The target was a Streptomyces protein of the lipocalin/fatty-acid binding family.

Target sequence: MSERLFMIAGKYDLLSDPSDKFYDEFLQAAGVSEAHREAWNMIRPSMEIIRSEGDQWLIKTTSELSNEETLFTSGVETPTQFFGADTDSVFTVEGSTKIVHKFTAGGKESQIVYEFAPDGMTSTHASQGKAAVRKYKRVA

Starting minibinder sequence: VREREREIEELRRKMLAALILFLLLFFERMYRMASNGESREDIEDAEKKFKKLFKRFKKKFKKKIEEIEEEAEREQ

Predicted starting complex, target first:
Amino acid sequence: MSERLFMIAGKYDLLSDPSDKFYDEFLQAAGVSEAHREAWNMIRPSMEIIRSEGDQWLIKTTSELSNEETLFTSGVETPTQFFGADTDSVFTVEGSTKIVHKFTAGGKESQIVYEFAPDGMTSTHASQGKAAVRKYKRVA
Amino acid sequence: VREREREIEELRRKMLAALILFLLLFFERMYRMASNGESREDIEDAEKKFKKLFKRFKKKFKKKIEEIEEEAEREQ
């Protein structure tokens, strides 16, 4: 098992401002309701990513409002939730430092790209011509 | 003044919508924790964290309203 596969696995705490205007514009473009955006704009999620058996990955996302888990295999369509909406998601693990999450909710295609480094992770969110960047620090 | 009144009304509407969603998400979480057999201590801890979040939410919106009212007074 290469040293690079451990770059993705870890625990990550949000550094970015949860009420960032560009992130809010991404959420709006991706179809997230005003009520969800107002509820979540002060929430700081933590993500834990674990390599499971085989080529499966587990993402645990925890916050003051929710605990969510997603089990996925790279490239395989997986049902997920996006702010209360059911979505079909494809997570693709690229190399040892990147996950691309593509999904469609309400007929709108959206993408989140996670890029991992020893000190943290950066997520780039894009939908309908709007984009936002969030930064996380690695805590484990 | 009338523009400031509309801003406050809009902010209160947003606060109400978010409050309703907070309550729904919180009760859903409590239901799931109880259904999964999670400990009483963990459920009580989640409740305490929600109450603290709710206090911060109300304070944030109250502060935003006060800022709009202060700006209106300076414009008079």

All structures and changes in binding described here were computed, and none was measured in an experiment.

Step 1 changed L21→R in the binder's first helix, and predicted affinity fell. The leucine had rested against A35, H36 and A39 on a target helix, whereas the arginine variant could not be placed on the target with confidence. Alanines offer only small nonpolar surfaces, probably a poor match for a long, charged side chain. The starting design remained the template, the best design so far and the basis for the next change.

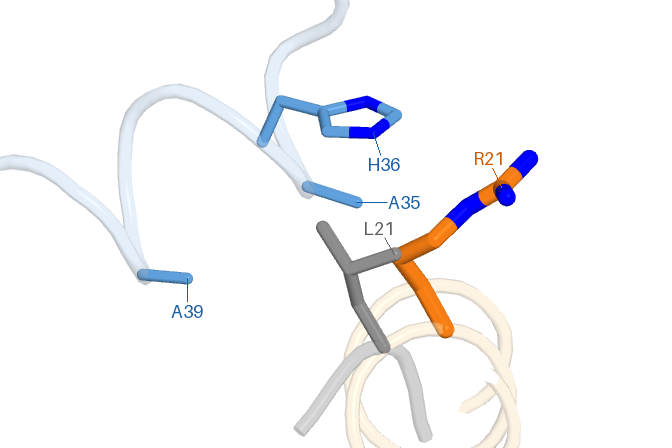
L21→R beside target A35, H36 and A39, with the old side chain in gray, the new one in orange and the target's residues in blue. Each close-up shows one of several predicted models, with close polar atoms joined by dashes; the text goes by what most predictions agree on, which may be fewer bonds.

Step 2 paired R56→N with F57→W in the second helix and left computed binding about the same. Position 56 traded a salt bridge with target E64 for contact with target M42. Position 57 gave up its own packing on M42 and hydrogen-bonded to the backbone of target E38, while binder L25 and K60 picked up target L65 and M42, respectively. Gains and losses may have cancelled, and neither change was kept.

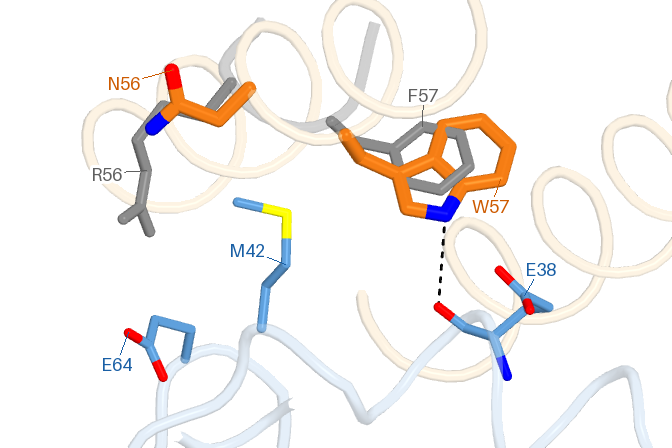
R56→N and F57→W with target E38, M42 and E64.

In step 3, L21→E was predicted to impair binding. The leucine's fit against target A35, H36 and A39 gave way to an uncertain binding position. Since both charges had now fared poorly here, the likely problem was burying a charge of either sign where a nonpolar group had been. The template kept L21.

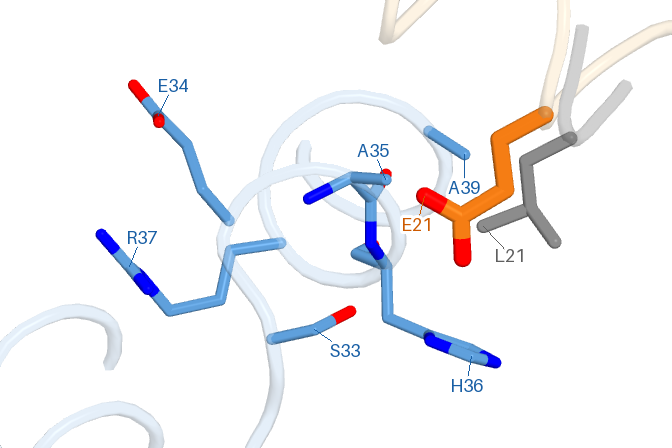
L21→E, laid onto the earlier design's pose, with target S33, E34, A35, H36, R37 and A39.

Step 4 combined K14→D and R29→I, both in the first helix, and computed binding went down. K14 had lain against target E34, and R29 had donated a hydrogen bond to the backbone of target E64; the variant had no reliable placement. Aspartate could repel E34, and isoleucine has no side-chain donor, so either change might have been responsible. Both were dropped.

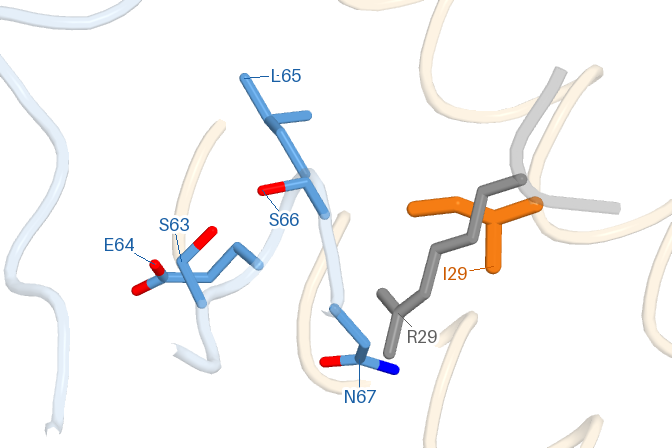
R29→I with target S63, E64, L65, S66 and N67.

With A17→V in step 5, predicted affinity held steady. This first-helix position only grazed target A35, before and after, so the extra bulk apparently found little to press against. The template stayed as it was.

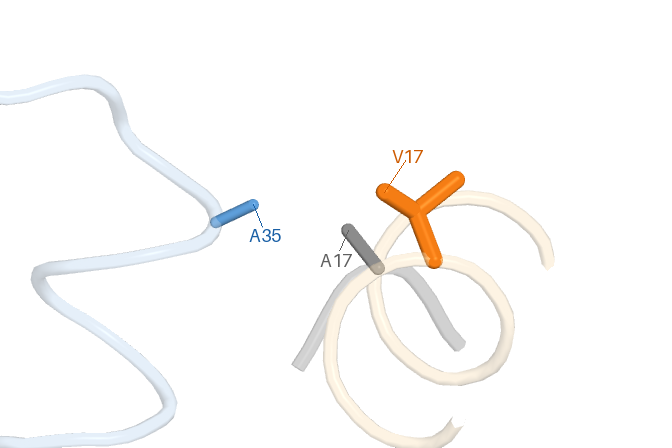
A17→V with target A35.

Step 6 introduced A18→L and L21→K, and predicted affinity fell. Binder A18 had sat against target E38 and A39, next to the patch covered by L21, and the variant no longer docked convincingly. Leucine may have crowded a space suited to alanine, but lysine also put a charge at 21 again, so the cost of enlarging 18 could not be separated. Neither was carried forward.

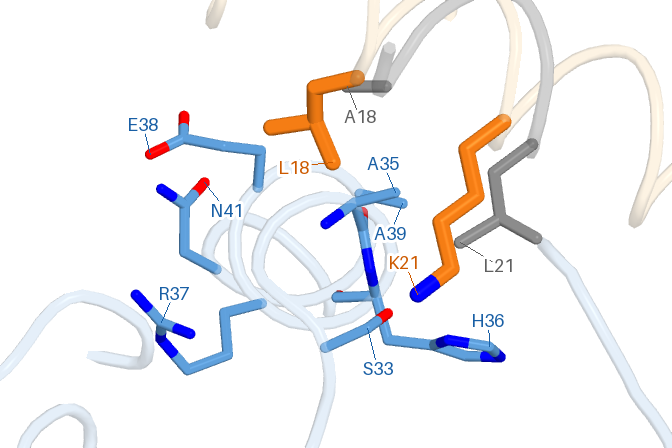
A18→L and L21→K, laid onto the earlier design's pose, with target S33, A35, H36, R37, E38, A39 and N41.

Step 7, R29→S with K60→V, was predicted to impair binding. R29 had hydrogen-bonded to the backbone of target E64, and K60, on the second helix, to target N41. The variant's position on the target was uncertain. Serine is probably too short to stand in for arginine, and valine cannot donate a side-chain hydrogen bond, though the pair did not reveal which mattered more. The template was retained.

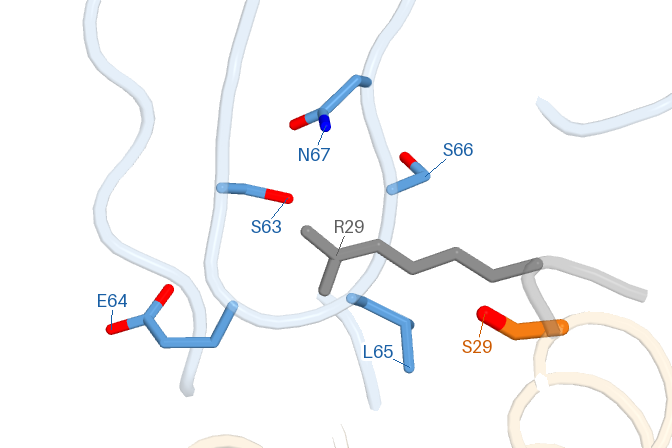
R29→S with target S63, E64, L65, S66 and N67.

Computed binding went down in step 8, which made L21→D and L25→F. These leucines, one helical turn apart, had covered target A35, H36 and A39 and target W40, respectively, and no dependable complex emerged without them. The charge at 21 could have been enough to explain this, leaving the effect of phenylalanine at 25 unknown. Both leucines stayed.

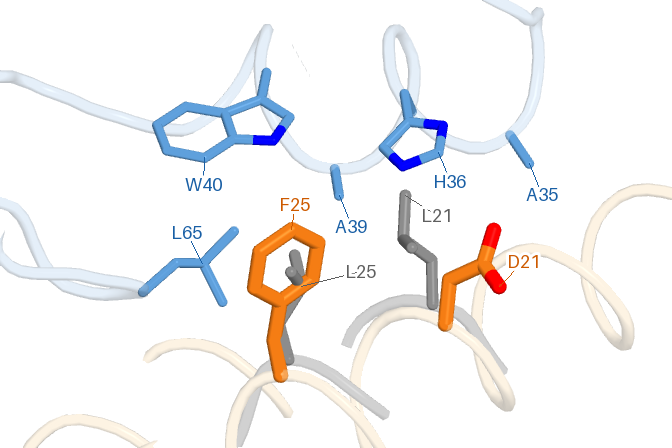
L21→D and L25→F with target A35, H36, A39, W40 and L65.

Step 9 made K14→L, and predicted affinity rose. Lysine had touched target E34, and leucine kept that contact while also reaching A35. Elsewhere, binder L25 met target L65, binder K60 gained a salt bridge with target E38 and contact with M42, and binder R56 lost its bridge to target E64. A branched nonpolar side chain seemingly covered this end of the target helix better and let the binder settle a little differently. This became the template.

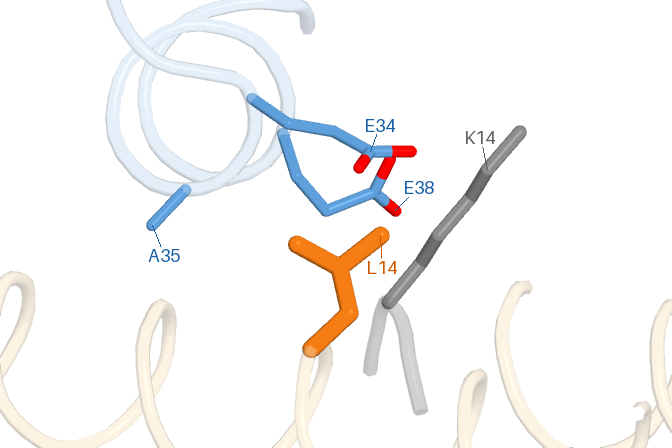
K14→L with target E34, A35 and E38.

In step 10, E10→R was predicted to improve binding. The glutamate, one turn before L14, had made no lasting contact with the target, whereas arginine formed a salt bridge with target E34. Reversing the charge plausibly turned an unhelpful neighbor of that acid into a partner. R10 joined L14 in the template.

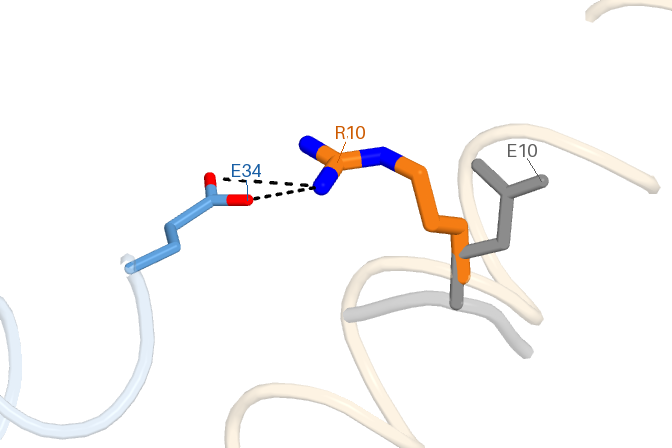
E10→R with target E34.

Step 11 tried L25→M with K60→R, and computed binding went down. Methionine touched target W40 and L65 just as leucine had. Arginine kept the hydrogen bond to target N41 but lost the lysine's contact with M42, and binder L21 shifted from target A39 toward A35. Packing may have loosened, but neither change could be singled out, and both were discarded.

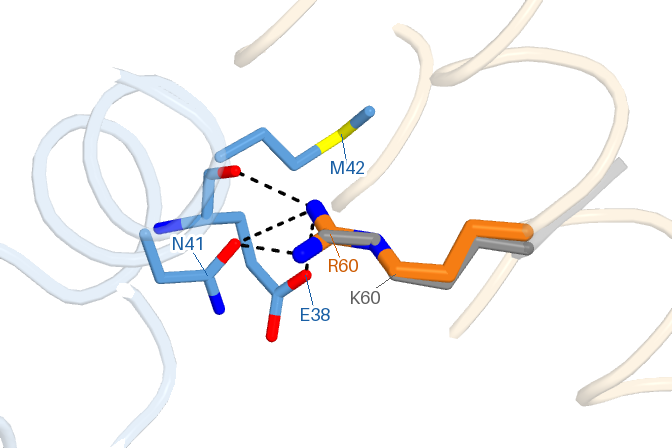
K60→R with target E38, N41 and M42.

Step 12 made K60→R alone, and predicted affinity fell. Arginine preserved the hydrogen bond to target N41 and the packing on M42, and it formed a salt bridge with target E38, so the contacts did not explain the decline. The result did suggest that arginine could account for the previous step's loss without any help from M25. Lysine stayed.

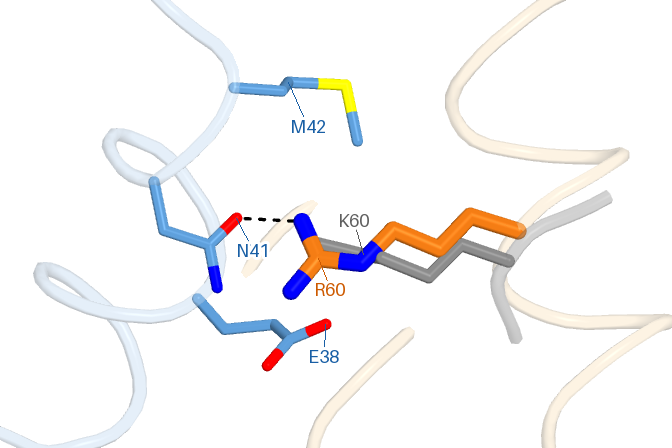
K60→R with target E38, N41 and M42.

L53→H, in step 13, sent computed binding sharply down. From the second helix, the leucine had nestled against target M42, I43 and E64. Histidine kept these neighbors, added L65 and hydrogen-bonded to the backbone of target A39, while binder F57 reached target E38. The added contacts gave no sign of the loss. Perhaps burying a polar ring among largely nonpolar side chains cost more than the hydrogen bond returned. The template kept L53.

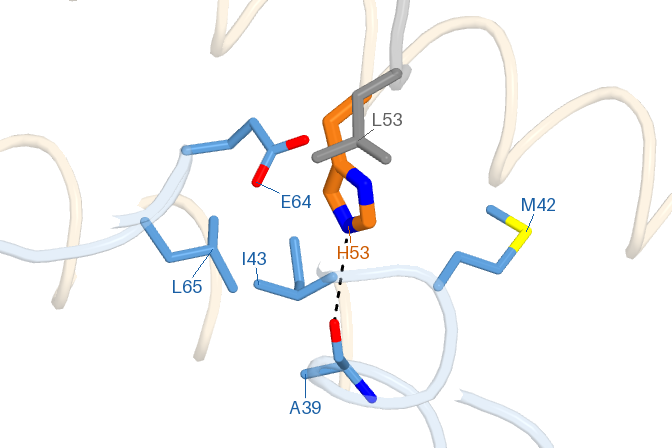
L53→H with target A39, M42, I43, E64 and L65.

Step 14 changed K60→L, and predicted affinity fell steeply. Lysine had hydrogen-bonded to target N41 while lying along M42, and the leucine variant had no trustworthy placement. Leucine could offer a nonpolar surface but no amino group. Taken with the valine and arginine variants, this suggested that the site favored lysine's particular combination of a slender chain and a compact charged tip. K60 was retained.

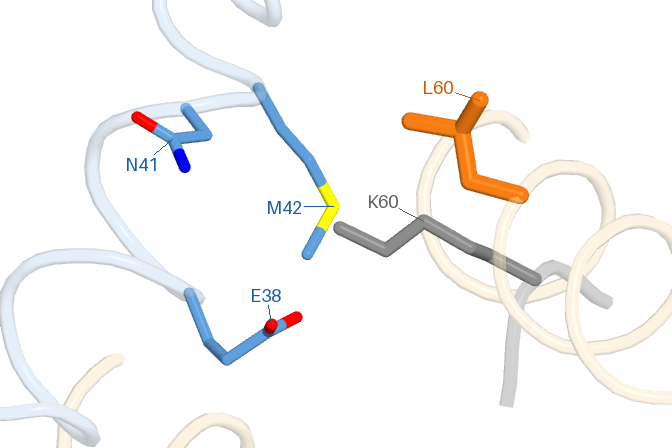
K60→L with target E38, N41 and M42.

Step 15 combined R10→E and L53→M, which were predicted to impair binding severely. The template had a salt bridge from R10 to target E34 and had L53 against target M42, I43 and E64; the variant could not be confidently docked. Restoring glutamate undid the gain of step 10 and probably contributed, so methionine at 53 could not be judged by itself. Neither change was kept.

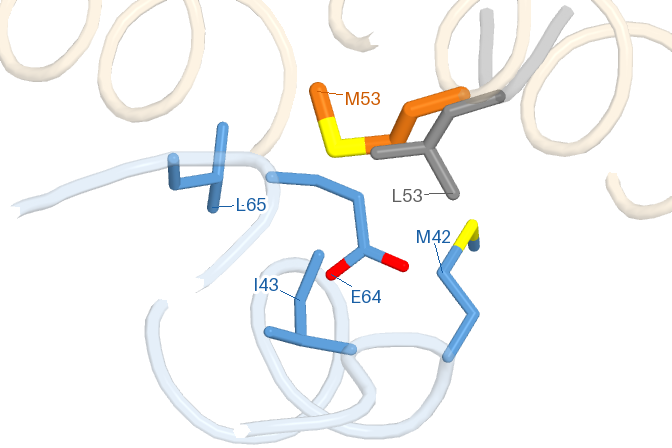
L53→M with target M42, I43, E64 and L65.

In step 16, R29→I by itself drove computed binding far down. In this template, arginine hydrogen-bonded to the backbone of target S63 and E64 and to N67, and it lay along E64, L65 and S66. With isoleucine, the binder's placement became uncertain. A short, branched hydrocarbon presumably could neither reach along this loop nor satisfy its polar groups, which may also have mattered in step 4. The template was unchanged.

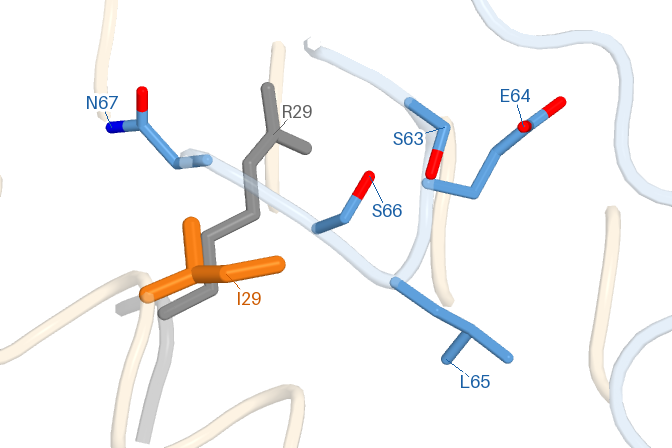
R29→I with target S63, E64, L65, S66 and N67.

Step 17 brought R29→K together with F57→M, and predicted affinity rose. Lysine engaged less of the loop than arginine had, but it kept the hydrogen bond to the backbone of target S63 and lay against S66 and N67. Methionine held the phenylalanine's contact with target M42 and added A39, and binder F61 came to rest on target E38. A flexible side chain at 57 may have fitted more closely while lysine preserved a long donor at 29, though neither was tested alone. Both entered the template.

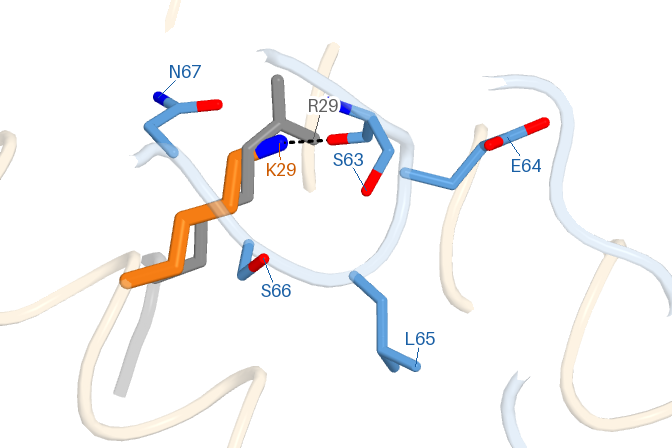
R29→K with target S63, E64, L65, S66 and N67.

Computed binding went up in step 18, with F22→M in the binder's first helix and E41→A in its second. Methionine touched target A39 and L65, as phenylalanine had, and binder position 41 made no persistent target contact in either form. The contacts therefore left the gain unexplained. A more adaptable fit at 22 or alanine's preference for helices could have helped, and the two were carried forward together.

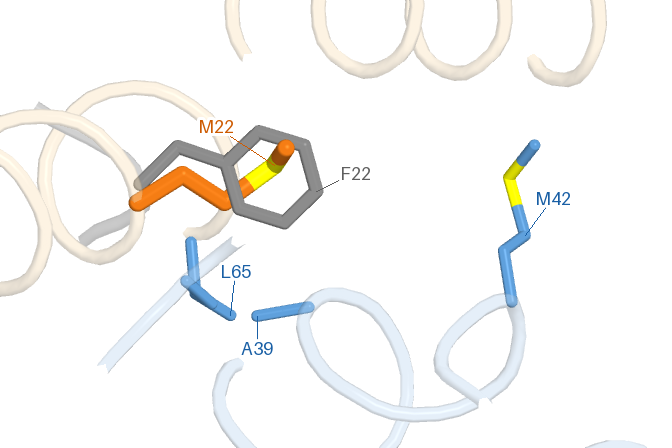
F22→M with target A39, M42 and L65.

Step 19, L24→S with R32→K, left predicted affinity essentially unchanged. Neither first-helix position had been in steady contact with the target. Serine stayed clear too, and lysine only brushed target N67 and E68, consistent with both lying outside the main interface. The changes were not adopted.

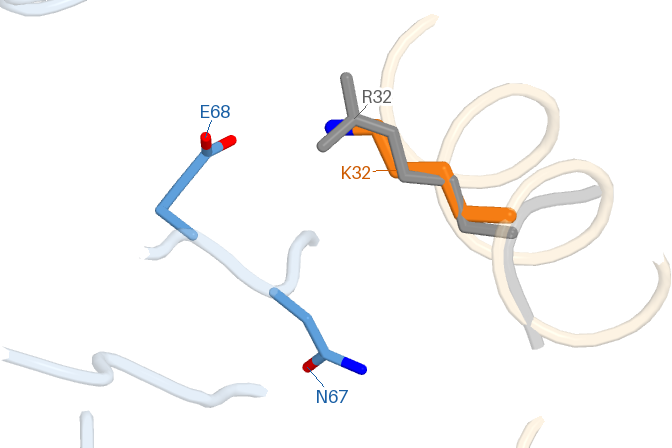
R32→K with target N67 and E68.

The best design was thus the template from step 18, carrying E10→R, K14→L, F22→M, R29→K, E41→A and F57→M. Its complex was modelled with confidence, and its predicted affinity was far above that of the starting design.

Final sequence: VREREREIERLRRLMLAALILMLLLFFEKMYRMASNGESRADIEDAEKKFKKLFKRMKKKFKKKIEEIEEEAEREQ

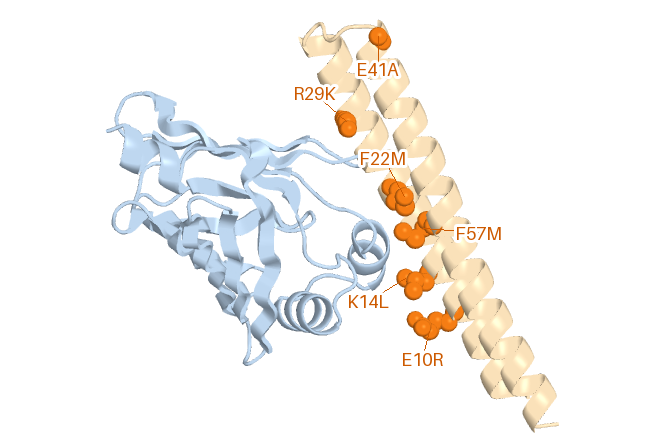
The whole final complex, with the target in pale blue, the binder in pale orange and the side chains that differ from the start as orange spheres.

For this target, the predictions favored a nonpolar center covering the helix from E34 to N41 and the loop residues M42, I43 and L65. On the binder's first helix, that meant leucine at 14 against target E34, A35 and E38, leucine at 21 against H36 and A39, methionine at 22 against A39 and L65, and leucine at 25 against W40 and L65. On the second, F50 met target L65, L53 met M42 and I43, and M57 met A39 and M42. Both methionines arrived alongside other changes, so their individual value remained uncertain.

Around that center, the predictions favored long, positively charged binder side chains: arginine at 10 for target E34, lysine or arginine at 29 for the backbone around target S63, and specifically lysine at 60 for target E38, N41 and M42. Binder F61 and K64 also engaged target E38, by packing and a salt bridge respectively, although neither was varied. Binder positions 17, 24 and 32 tolerated the changes tried, with no computed gain. The choices to avoid, by these predictions, were a charge at 21, histidine at 53, glutamate at 10, a short side chain at 29, and leucine or arginine at 60, even where the replacement appeared to add contacts.